Scientist: The target is an HTH LytTR-type domain-containing protein from Alicyclobacillaceae, possibly just one domain of it. The site is mostly strands, flanked by helices, and the binder is a nanobody.

Target: MKQFINVKTMDGELKRTEIRRGVGFRLTTKEMILLREDVSYHIYLDDILGVISREEDETGIYQEKVGDTKVAHHFGASSYKIVATKLRMYNRSGMVERGSSTLFTQLSAGFSKQLLELLNA

Starting binder: QVQLQESGGGLVQAGGSLRVSCAASGRILSKTTMAWFRQAPGKEREFLAAMKRGGRTKYGDSVRGRFTISRDYAKNSVDLQLDGLRPEDTAVYYCAALYFYDGDSDDPYEDYWGQGTQVTVSS

Structure prediction before any mutation:
């Protein structure tokens, strides 16, 4: 199957791993990580300001952007808008830290439930 | 359903102070984050401060120690005290309400942002 970039660092204890539509997801007690073939996006849970659901009737494909990362989704898929104060991006060459960032991604019910439990602890 | 309105901006001399206020109409859920951002022309929006669930606060690195976020429950507002202002603090200051999704609830689909209030710091 498709290879994801090797995760160079991961803080906290791993709680959940998922793969959805070519994106790997990891959730630890301290961070959320999204994995692509050539880049990983890391957000500390303490840096998350909000997790907002999108309306179910959304059918478009959103562009992926450095700094304001958007993950493509299809066919009326629900998505979550995650607003964070910092985003760390790793690729093969190193790490770049960005300030205030917005991530759009589709999350499973299990992943989102566990994320919210950790955010509400 | 939530409307946010910022006020308290204006012109101030360097070293001075301002208090910007974010009044909310509608219900603010107990698990919302109220946050302040700013944006100067040609620059990316910058996080300044947030009042998270339970009253915990978080500050952006560039403003820690100079800005103070507080909540006024009587006015249903979240205020940002701006002290030690410098010309580089000149920007439009925006308030936002950020919700946490809770399954199939009827929560808002978008975060809410005010229209912004201009802060101008003269030398």
């Amino acid at each position: 199957m498709k290879q994801f970039i090797n995760v160079k660092t991961m803080d906290g204890e791993l709680k959940r791993t998922e793969i959805r539509r070519g994106v790997g997801f990891r959730l630890t007690t301290k961070e959320m990580i999204l994995l692509r073939e050539d880049v990983s996006y890391h957000i500390y849970l303490d840096d998350i300001l909000g997790v907002i659901s999108r309306e179910e009737d959304e059918t478009g494909i959103y562009q992926e952007k450095v700094g304001d990362t958007k993950v493509a989704h299809h066919f009326g898929a629900s998505s979550y808008k995650i607003v964070a104060t910092k985003l760390r991006m790793y690729n093969r060459s190193g790490m770049v830290e960005r300030g205030s960032s917005t991530l759009f991604t589709q999350l499973s019910a299990g992943f989102s439930k566990q994320l919210l439990e950790l955010l509400n602890a | 359903q939530v409307q946010l309105q910022e006020s308290g901006g204006g012109l101030v001399q360097a070293g001075g102070s301002l208090r910007v206020s974010c009044a909310a109409s509608g219900r603010i859920l107990s698990k919302t984050t109220m946050a302040w951002f700013r944006q100067a022309p040609g620059k990316e929006r910058e996080f300044l401060a947030a009042m998270k669930r339970g009253g915990r606060t978080k500050y952006g690195d560039s403003v820690r120690g100079r800005f103070t976020i507080s909540r006024d429950y009587a006015k249903n507002s979240v205020d940002l005290q701006l002290d030690g202002l410098r010309p580089e603090d000149t920007a439009v200051y925006y308030c936002a309400a950020l919700y946490f999704y809770d399954g199939d609830s009827d929560d808002p689909y978008e975060d809410y942002w005010g229209q912004g209030t201009q802060v101008t710091v003269s030398s």

Colleague: Structures and outcomes here are computed, not measured, with each effect coming from a comparison of predicted interfaces. Numbering is sequential along each chain, not an antibody scheme. The site centres on target residues 46 to 53. Mutations are always the binder's, and each trial builds on the best design so far, the incumbent.

Scientist: In the binder's CDR3, Y99 pairs backbones with target V51, and F100 lies against target I48 through V51 and L119. How do Y99->R and F100->I change predicted binding?

Colleague: They boost it, giving a new incumbent. R99 keeps the backbone bond, I100 contacts target V51 and L119, and binder Y101 gains contacts with target V51, L116 and N120. Binder T33 and R53 lose their hydrogen bonds. The smaller isoleucine may let the loop settle better, though neither mutation is isolated.

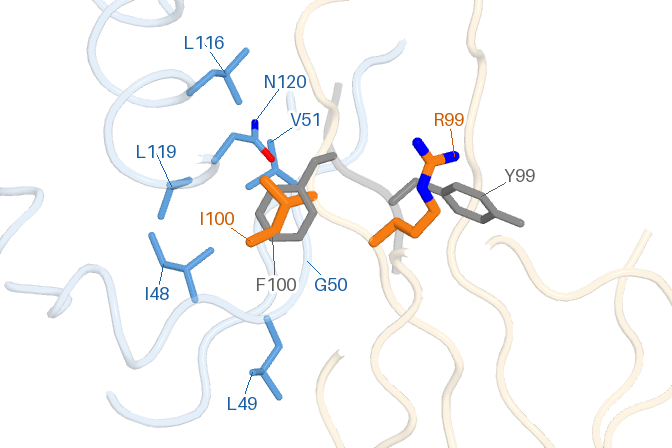
F100->I and Y99->R near target V51 and L119, with old side chains gray, new ones orange and target residues blue. Each close-up shows one of several predicted models, with close polar atoms joined by dashes; the discussion ignores those that don't recur across predictions.

Scientist: K58 in CDR2 forms salt bridges with target D46 and D47 and touches T85, while I100 meets target V51 and L119. Do K58->R and I100->V reduce predicted binding?

Colleague: Yes, they reduce it. R58 bridges only to target D47, with a hydrogen bond to D46's backbone. V100 keeps its partners, but binder Y101 loses target V51, Y80 and L116. Valine may support the loop less well.

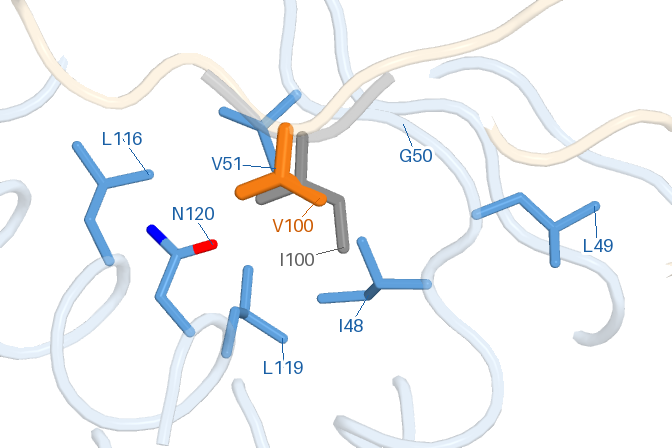
I100->V beside target V51 and L119.

Scientist: In CDR3, D102 grazes target N120, and Y109 grazes target I52 and S53. Is modelled binding weaker or stronger with D102->L and Y109->Q?

Colleague: Neither, so the incumbent stays. Both new residues remain peripheral, which probably explains it, although binder I100 and Y101 lose some packing.

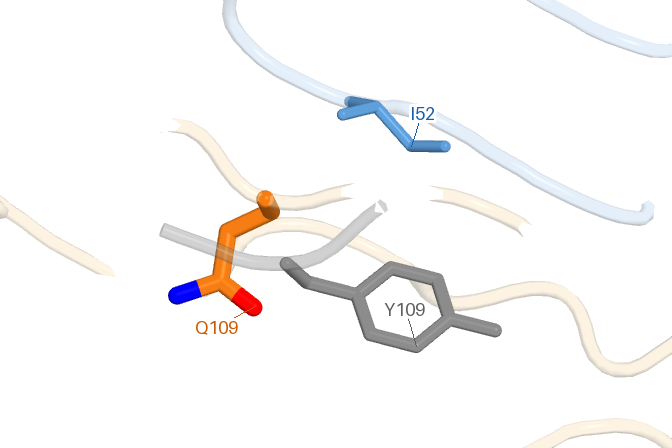
Y109->Q near target I52.

Scientist: D111 in CDR3 rests against target I52 and K81, forming a salt bridge with the lysine. Is the target predicted to be held more firmly with D111->G plus D102->N, at the position skimming target N120?

Colleague: No, less firmly. N102 has no lasting contact, and G111 only brushes target I52. Losing aspartate's charge and packing is the likely cost.

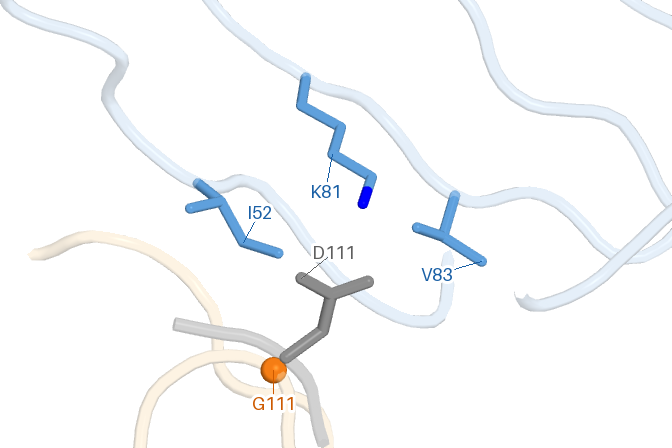
D111->G near target I52, K81 and V83.

Scientist: A35 in CDR1 just reaches target L49, and I100 contacts target V51 and L119. What would you expect from A35->R and I100->P?

Colleague: Probably much weaker binding. No reliable bound arrangement emerges, so contacts cannot explain it. Arginine may be too large there, and proline may distort the loop beside its backbone bonds.

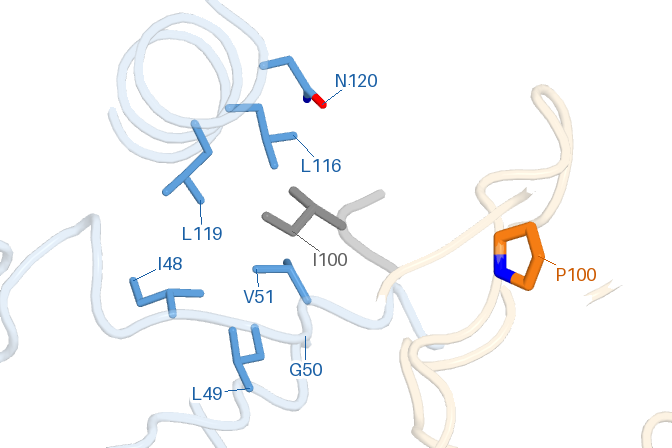
I100->P, laid onto the earlier design's pose, near target V51 and L119.

Scientist: Next to I100, Y101 hydrogen-bonds through its backbone to target V51 and N120, and touches V51, S53, Y80 and L116. Where does I100->Y with Y101->W land against the incumbent?

Colleague: On par in the predictions, so neither is kept. Y100 covers target I48 through G50 and L119, and bonds to I48's backbone. W101 keeps the V51 bond but loses L116 and N120. Gains and losses may cancel.

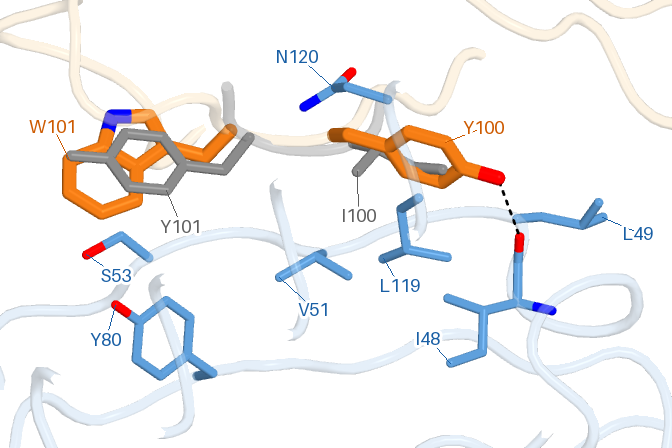
I100->Y and Y101->W among target I48, L49, V51, S53, Y80 and L119.

Scientist: L98 in CDR3 sits against target L49 and V83, and K58 pairs with target D46 and D47. How do L98->V and K58->R change computed binding?

Colleague: They erode it. V98 touches target L49 and G50 but loses V83, perhaps being too short. R58 hydrogen-bonds to target T85 and D46's backbone, yet again bridges only to D47. Either could be responsible.

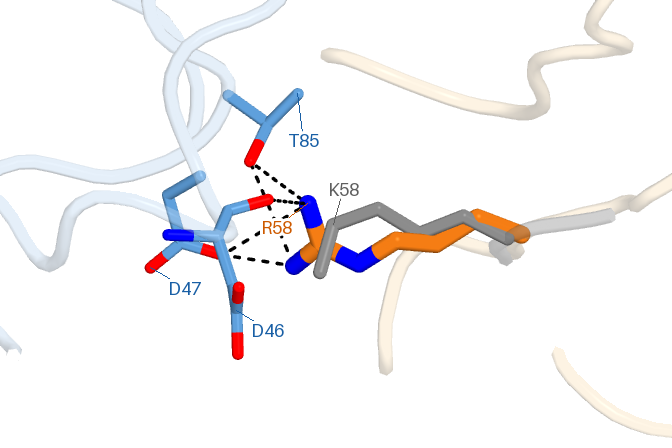
K58->R near target D46, D47 and T85.

Scientist: T33 in CDR1 now only grazes target L49, while Y101 spans target V51, S53, Y80, L116 and N120. Do T33->I and Y101->E reduce predicted binding?

Colleague: No, they increase it, and this becomes the incumbent. I33 nestles against target L49, plausibly a better hydrophobic match. E101 keeps the backbone bonds, reaches target I52 and hydrogen-bonds to S53. Binder framework residue E44 also gains a bond to target G99's backbone. The credit cannot be divided.

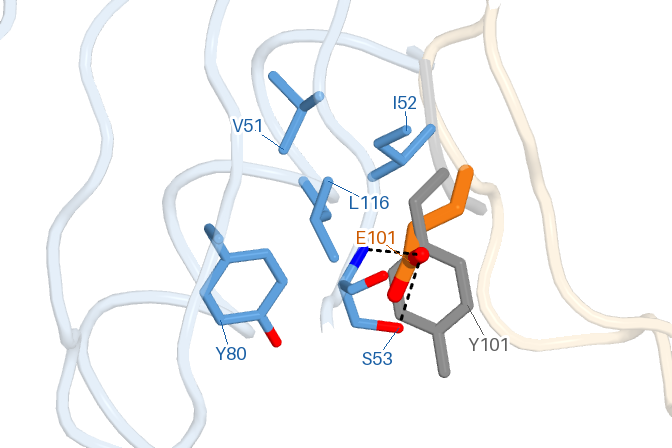
Y101->E among target V51, I52, S53, Y80 and L116.

Scientist: K58 pairs with target D46 and D47, and D111 with target K81. Weaker or stronger with K58->D and D111->S?

Colleague: Much weaker, by prediction. D58 puts negative charge beside target D47, and S111 hardly reaches target I52 or K81. Repulsion probably compounds the lost salt bridges. Binder E44 and R45 also lose their backbone-directed bonds to target G99 and S100.

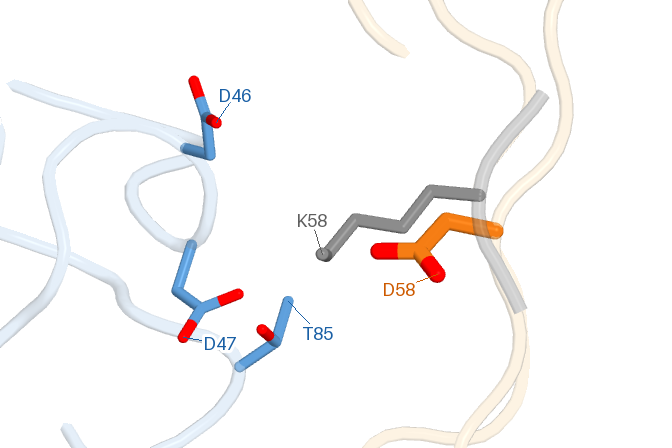
K58->D near target D46, D47 and T85.

Scientist: A35 skims target L49, and L98 contacts target L49 and V83. Do A35->I and L98->F give a firmer modelled grip than the incumbent's?

Colleague: No, far less firm. I35 now presses on target L49 and F98 keeps both partners, but binder F37, E44 and R45 lose contacts with target G99 and S100. The added bulk may prop the framework away.

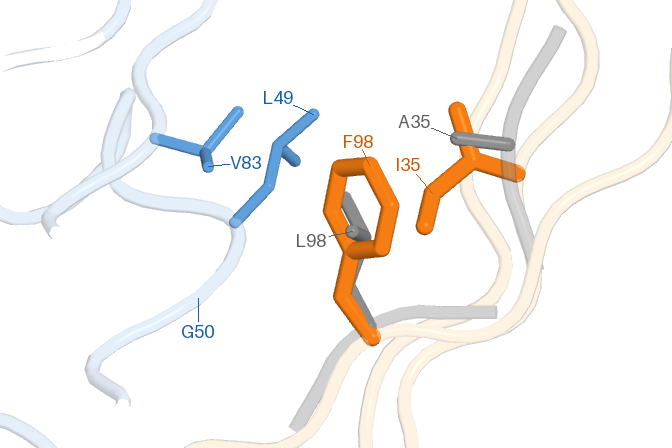
L98->F and A35->I around target L49, G50 and V83.

Scientist: R99 pairs backbones with target V51, and A35 lightly meets target L49. What would you expect from A35->L and R99->G?

Colleague: Probably a large loss of binding. The complex is too uncertain to read contacts from. Leucine may crowd position 35, and glycine may make the pairing segment too flexible.

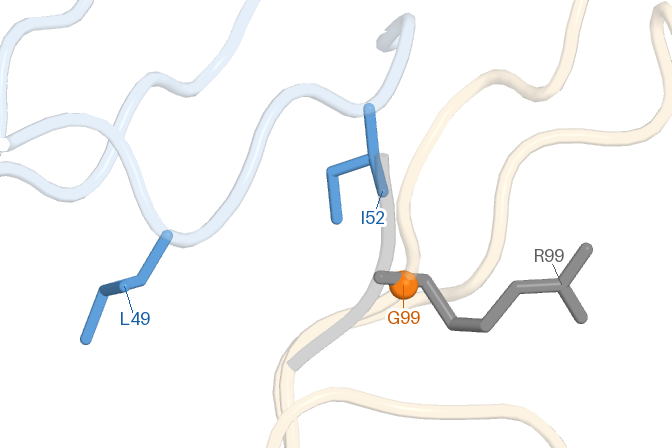
R99->G, laid onto the earlier design's pose, near target L49 and I52.

Scientist: I100 now covers target L49 through V51 and L119. E101 touches target I52, S53 and L116, with bonds to V51, S53 and N120. Where does I100->V with E101->N land?

Colleague: Far below the incumbent in predicted binding. V100 keeps only target L119. N101 still bonds to target V51 and S53 but loses the rest, and framework contacts with target G99 and S100 drop away. Both side chains may be too short.

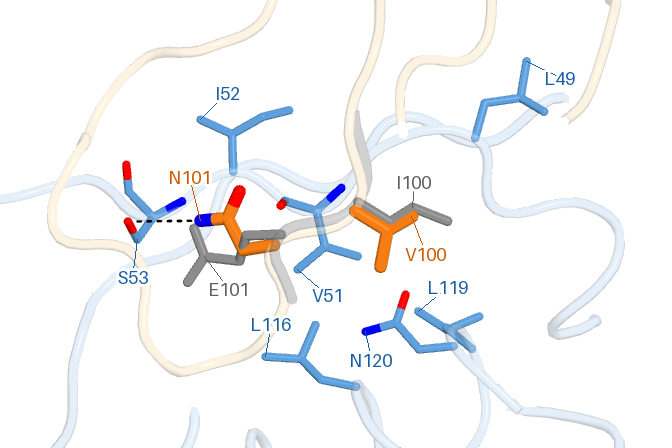
I100->V and E101->N near target V51, S53, L116 and L119.

Scientist: R99 and E101 both pair backbones with target V51, and E101 also hydrogen-bonds to target S53. How do R99->Y and E101->M change predicted binding?

Colleague: They boost it, and both carry forward. Y99 restores the starting residue with the same backbone bond. M101 gives up the S53 hydrogen bonds but touches target I52, S53, Y80 and L116, keeping the V51 and N120 bonds. Reach and packing seem to matter more here than charge, though position 99 may contribute.

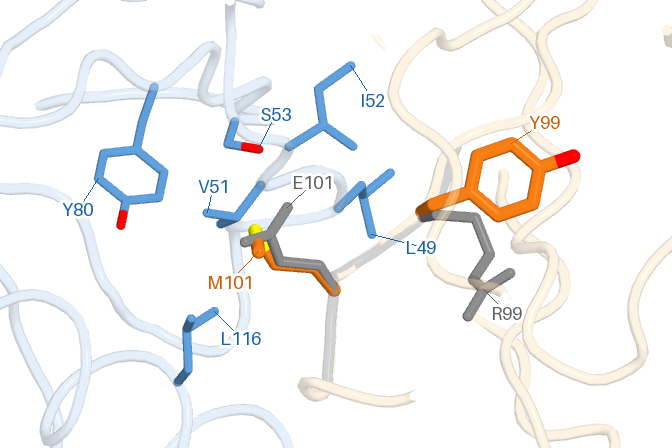
E101->M and R99->Y near target V51, I52, S53, Y80 and L116.

Scientist: I100 lies against target L49, G50 and L119, and D111 against target I52 and K81. Do I100->G and D111->E reduce computed binding?

Colleague: Yes, greatly, and the binder shifts position. G100 only brushes target V51. E111 keeps the K81 salt bridge without the packing, and framework contacts with target G99 and S100 are lost. Removing a hydrophobic anchor is the likelier cause.

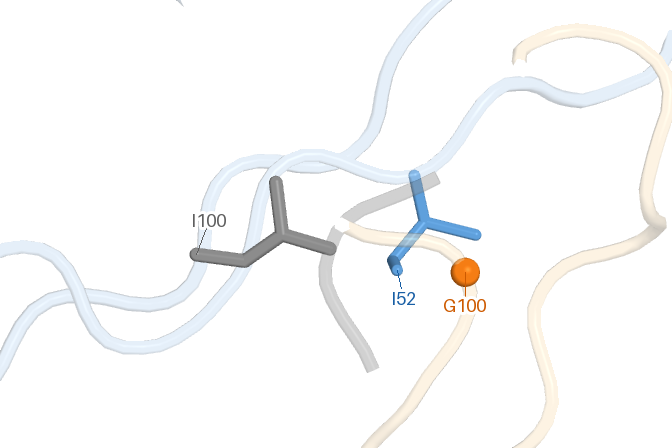
I100->G near target I52, with the old binder laid onto the new pose.

Scientist: Binder R53 in CDR2 has no persistent partner, while D111 bridges to target K81. Weaker or stronger with R53->K and D111->N?

Colleague: Weaker, in the model. K53 is equally unengaged, N111 only skims target I52, K81 and V83, and the framework bonds to target G99 and S100 go. Asparagine is about aspartate's size, which suggests the charge matters.

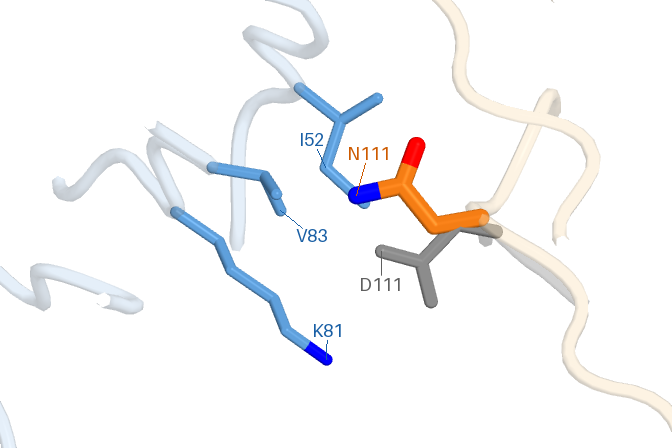
D111->N near target I52, K81 and V83.

Scientist: A35 grazes target L49, and Y109 grazes target I52 and S53. Is the target predicted to bind more firmly with A35->T and Y109->R?

Colleague: No, about as firmly, so the incumbent stays. Both contacts remain faint. Threonine seems small enough for position 35, and position 109 appears tolerant.

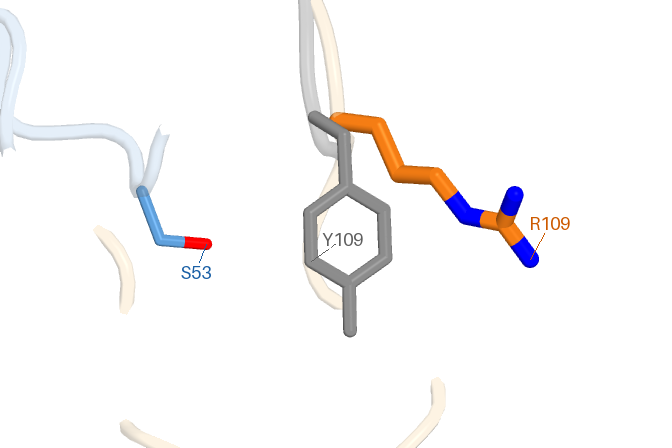
Y109->R near target S53.

Scientist: K58 now bridges to target D47 and touches T85, and binder R53 remains unengaged. What would you expect R53->H and K58->T to do to binding?

Colleague: Probably nothing much, and neither is kept. Neither new residue holds a target contact, so the lysine's salt bridge appears dispensable here. New contacts from binder E44 to target R98 and G99, and from M101 to target V51, may compensate.

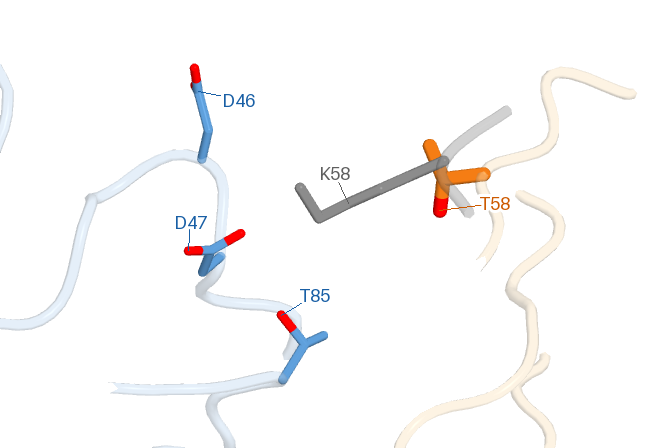
K58->T near target D46, D47 and T85.

Scientist: Which design is best overall?

Colleague: The one from the R99->Y and E101->M trial. It is predicted to bind far better than the start, with a confidently modelled interface. Its net mutations are T33->I, F100->I and Y101->M.

Final binder: QVQLQESGGGLVQAGGSLRVSCAASGRILSKTIMAWFRQAPGKEREFLAAMKRGGRTKYGDSVRGRFTISRDYAKNSVDLQLDGLRPEDTAVYYCAALYIMDGDSDDPYEDYWGQGTQVTVSS

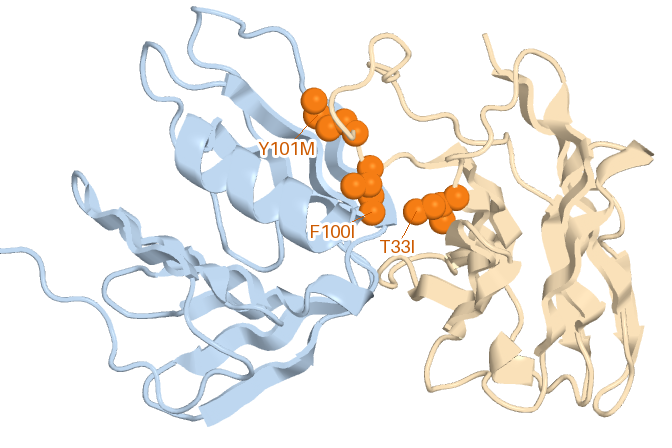
The final complex, with the target pale blue, the binder pale orange and side chains that differ from the start as orange spheres.

Scientist: So what does this target want from a binder?

Colleague: The predictions favor backbone pairing from binder positions 99 and 101 to target V51, surrounded by hydrophobic packing. That means isoleucine at 33 and leucine at 98 against target L49, isoleucine or an aromatic at 100 toward target L119, and a long side chain such as methionine at 101 toward target Y80 and L116. They also favor aspartate at 111 facing target K81, a small residue at 35, and a framework seated against target G99 and S100. Lysine or threonine serves at 58, and binder positions 53, 102 and 109 look peripheral.

Mutations came in pairs, so individual blame is inferred, but the predictions argue against bulk at 35, valine or phenylalanine at 98, glycine at 99, valine, proline or glycine at 100, and aspartate or arginine at 58.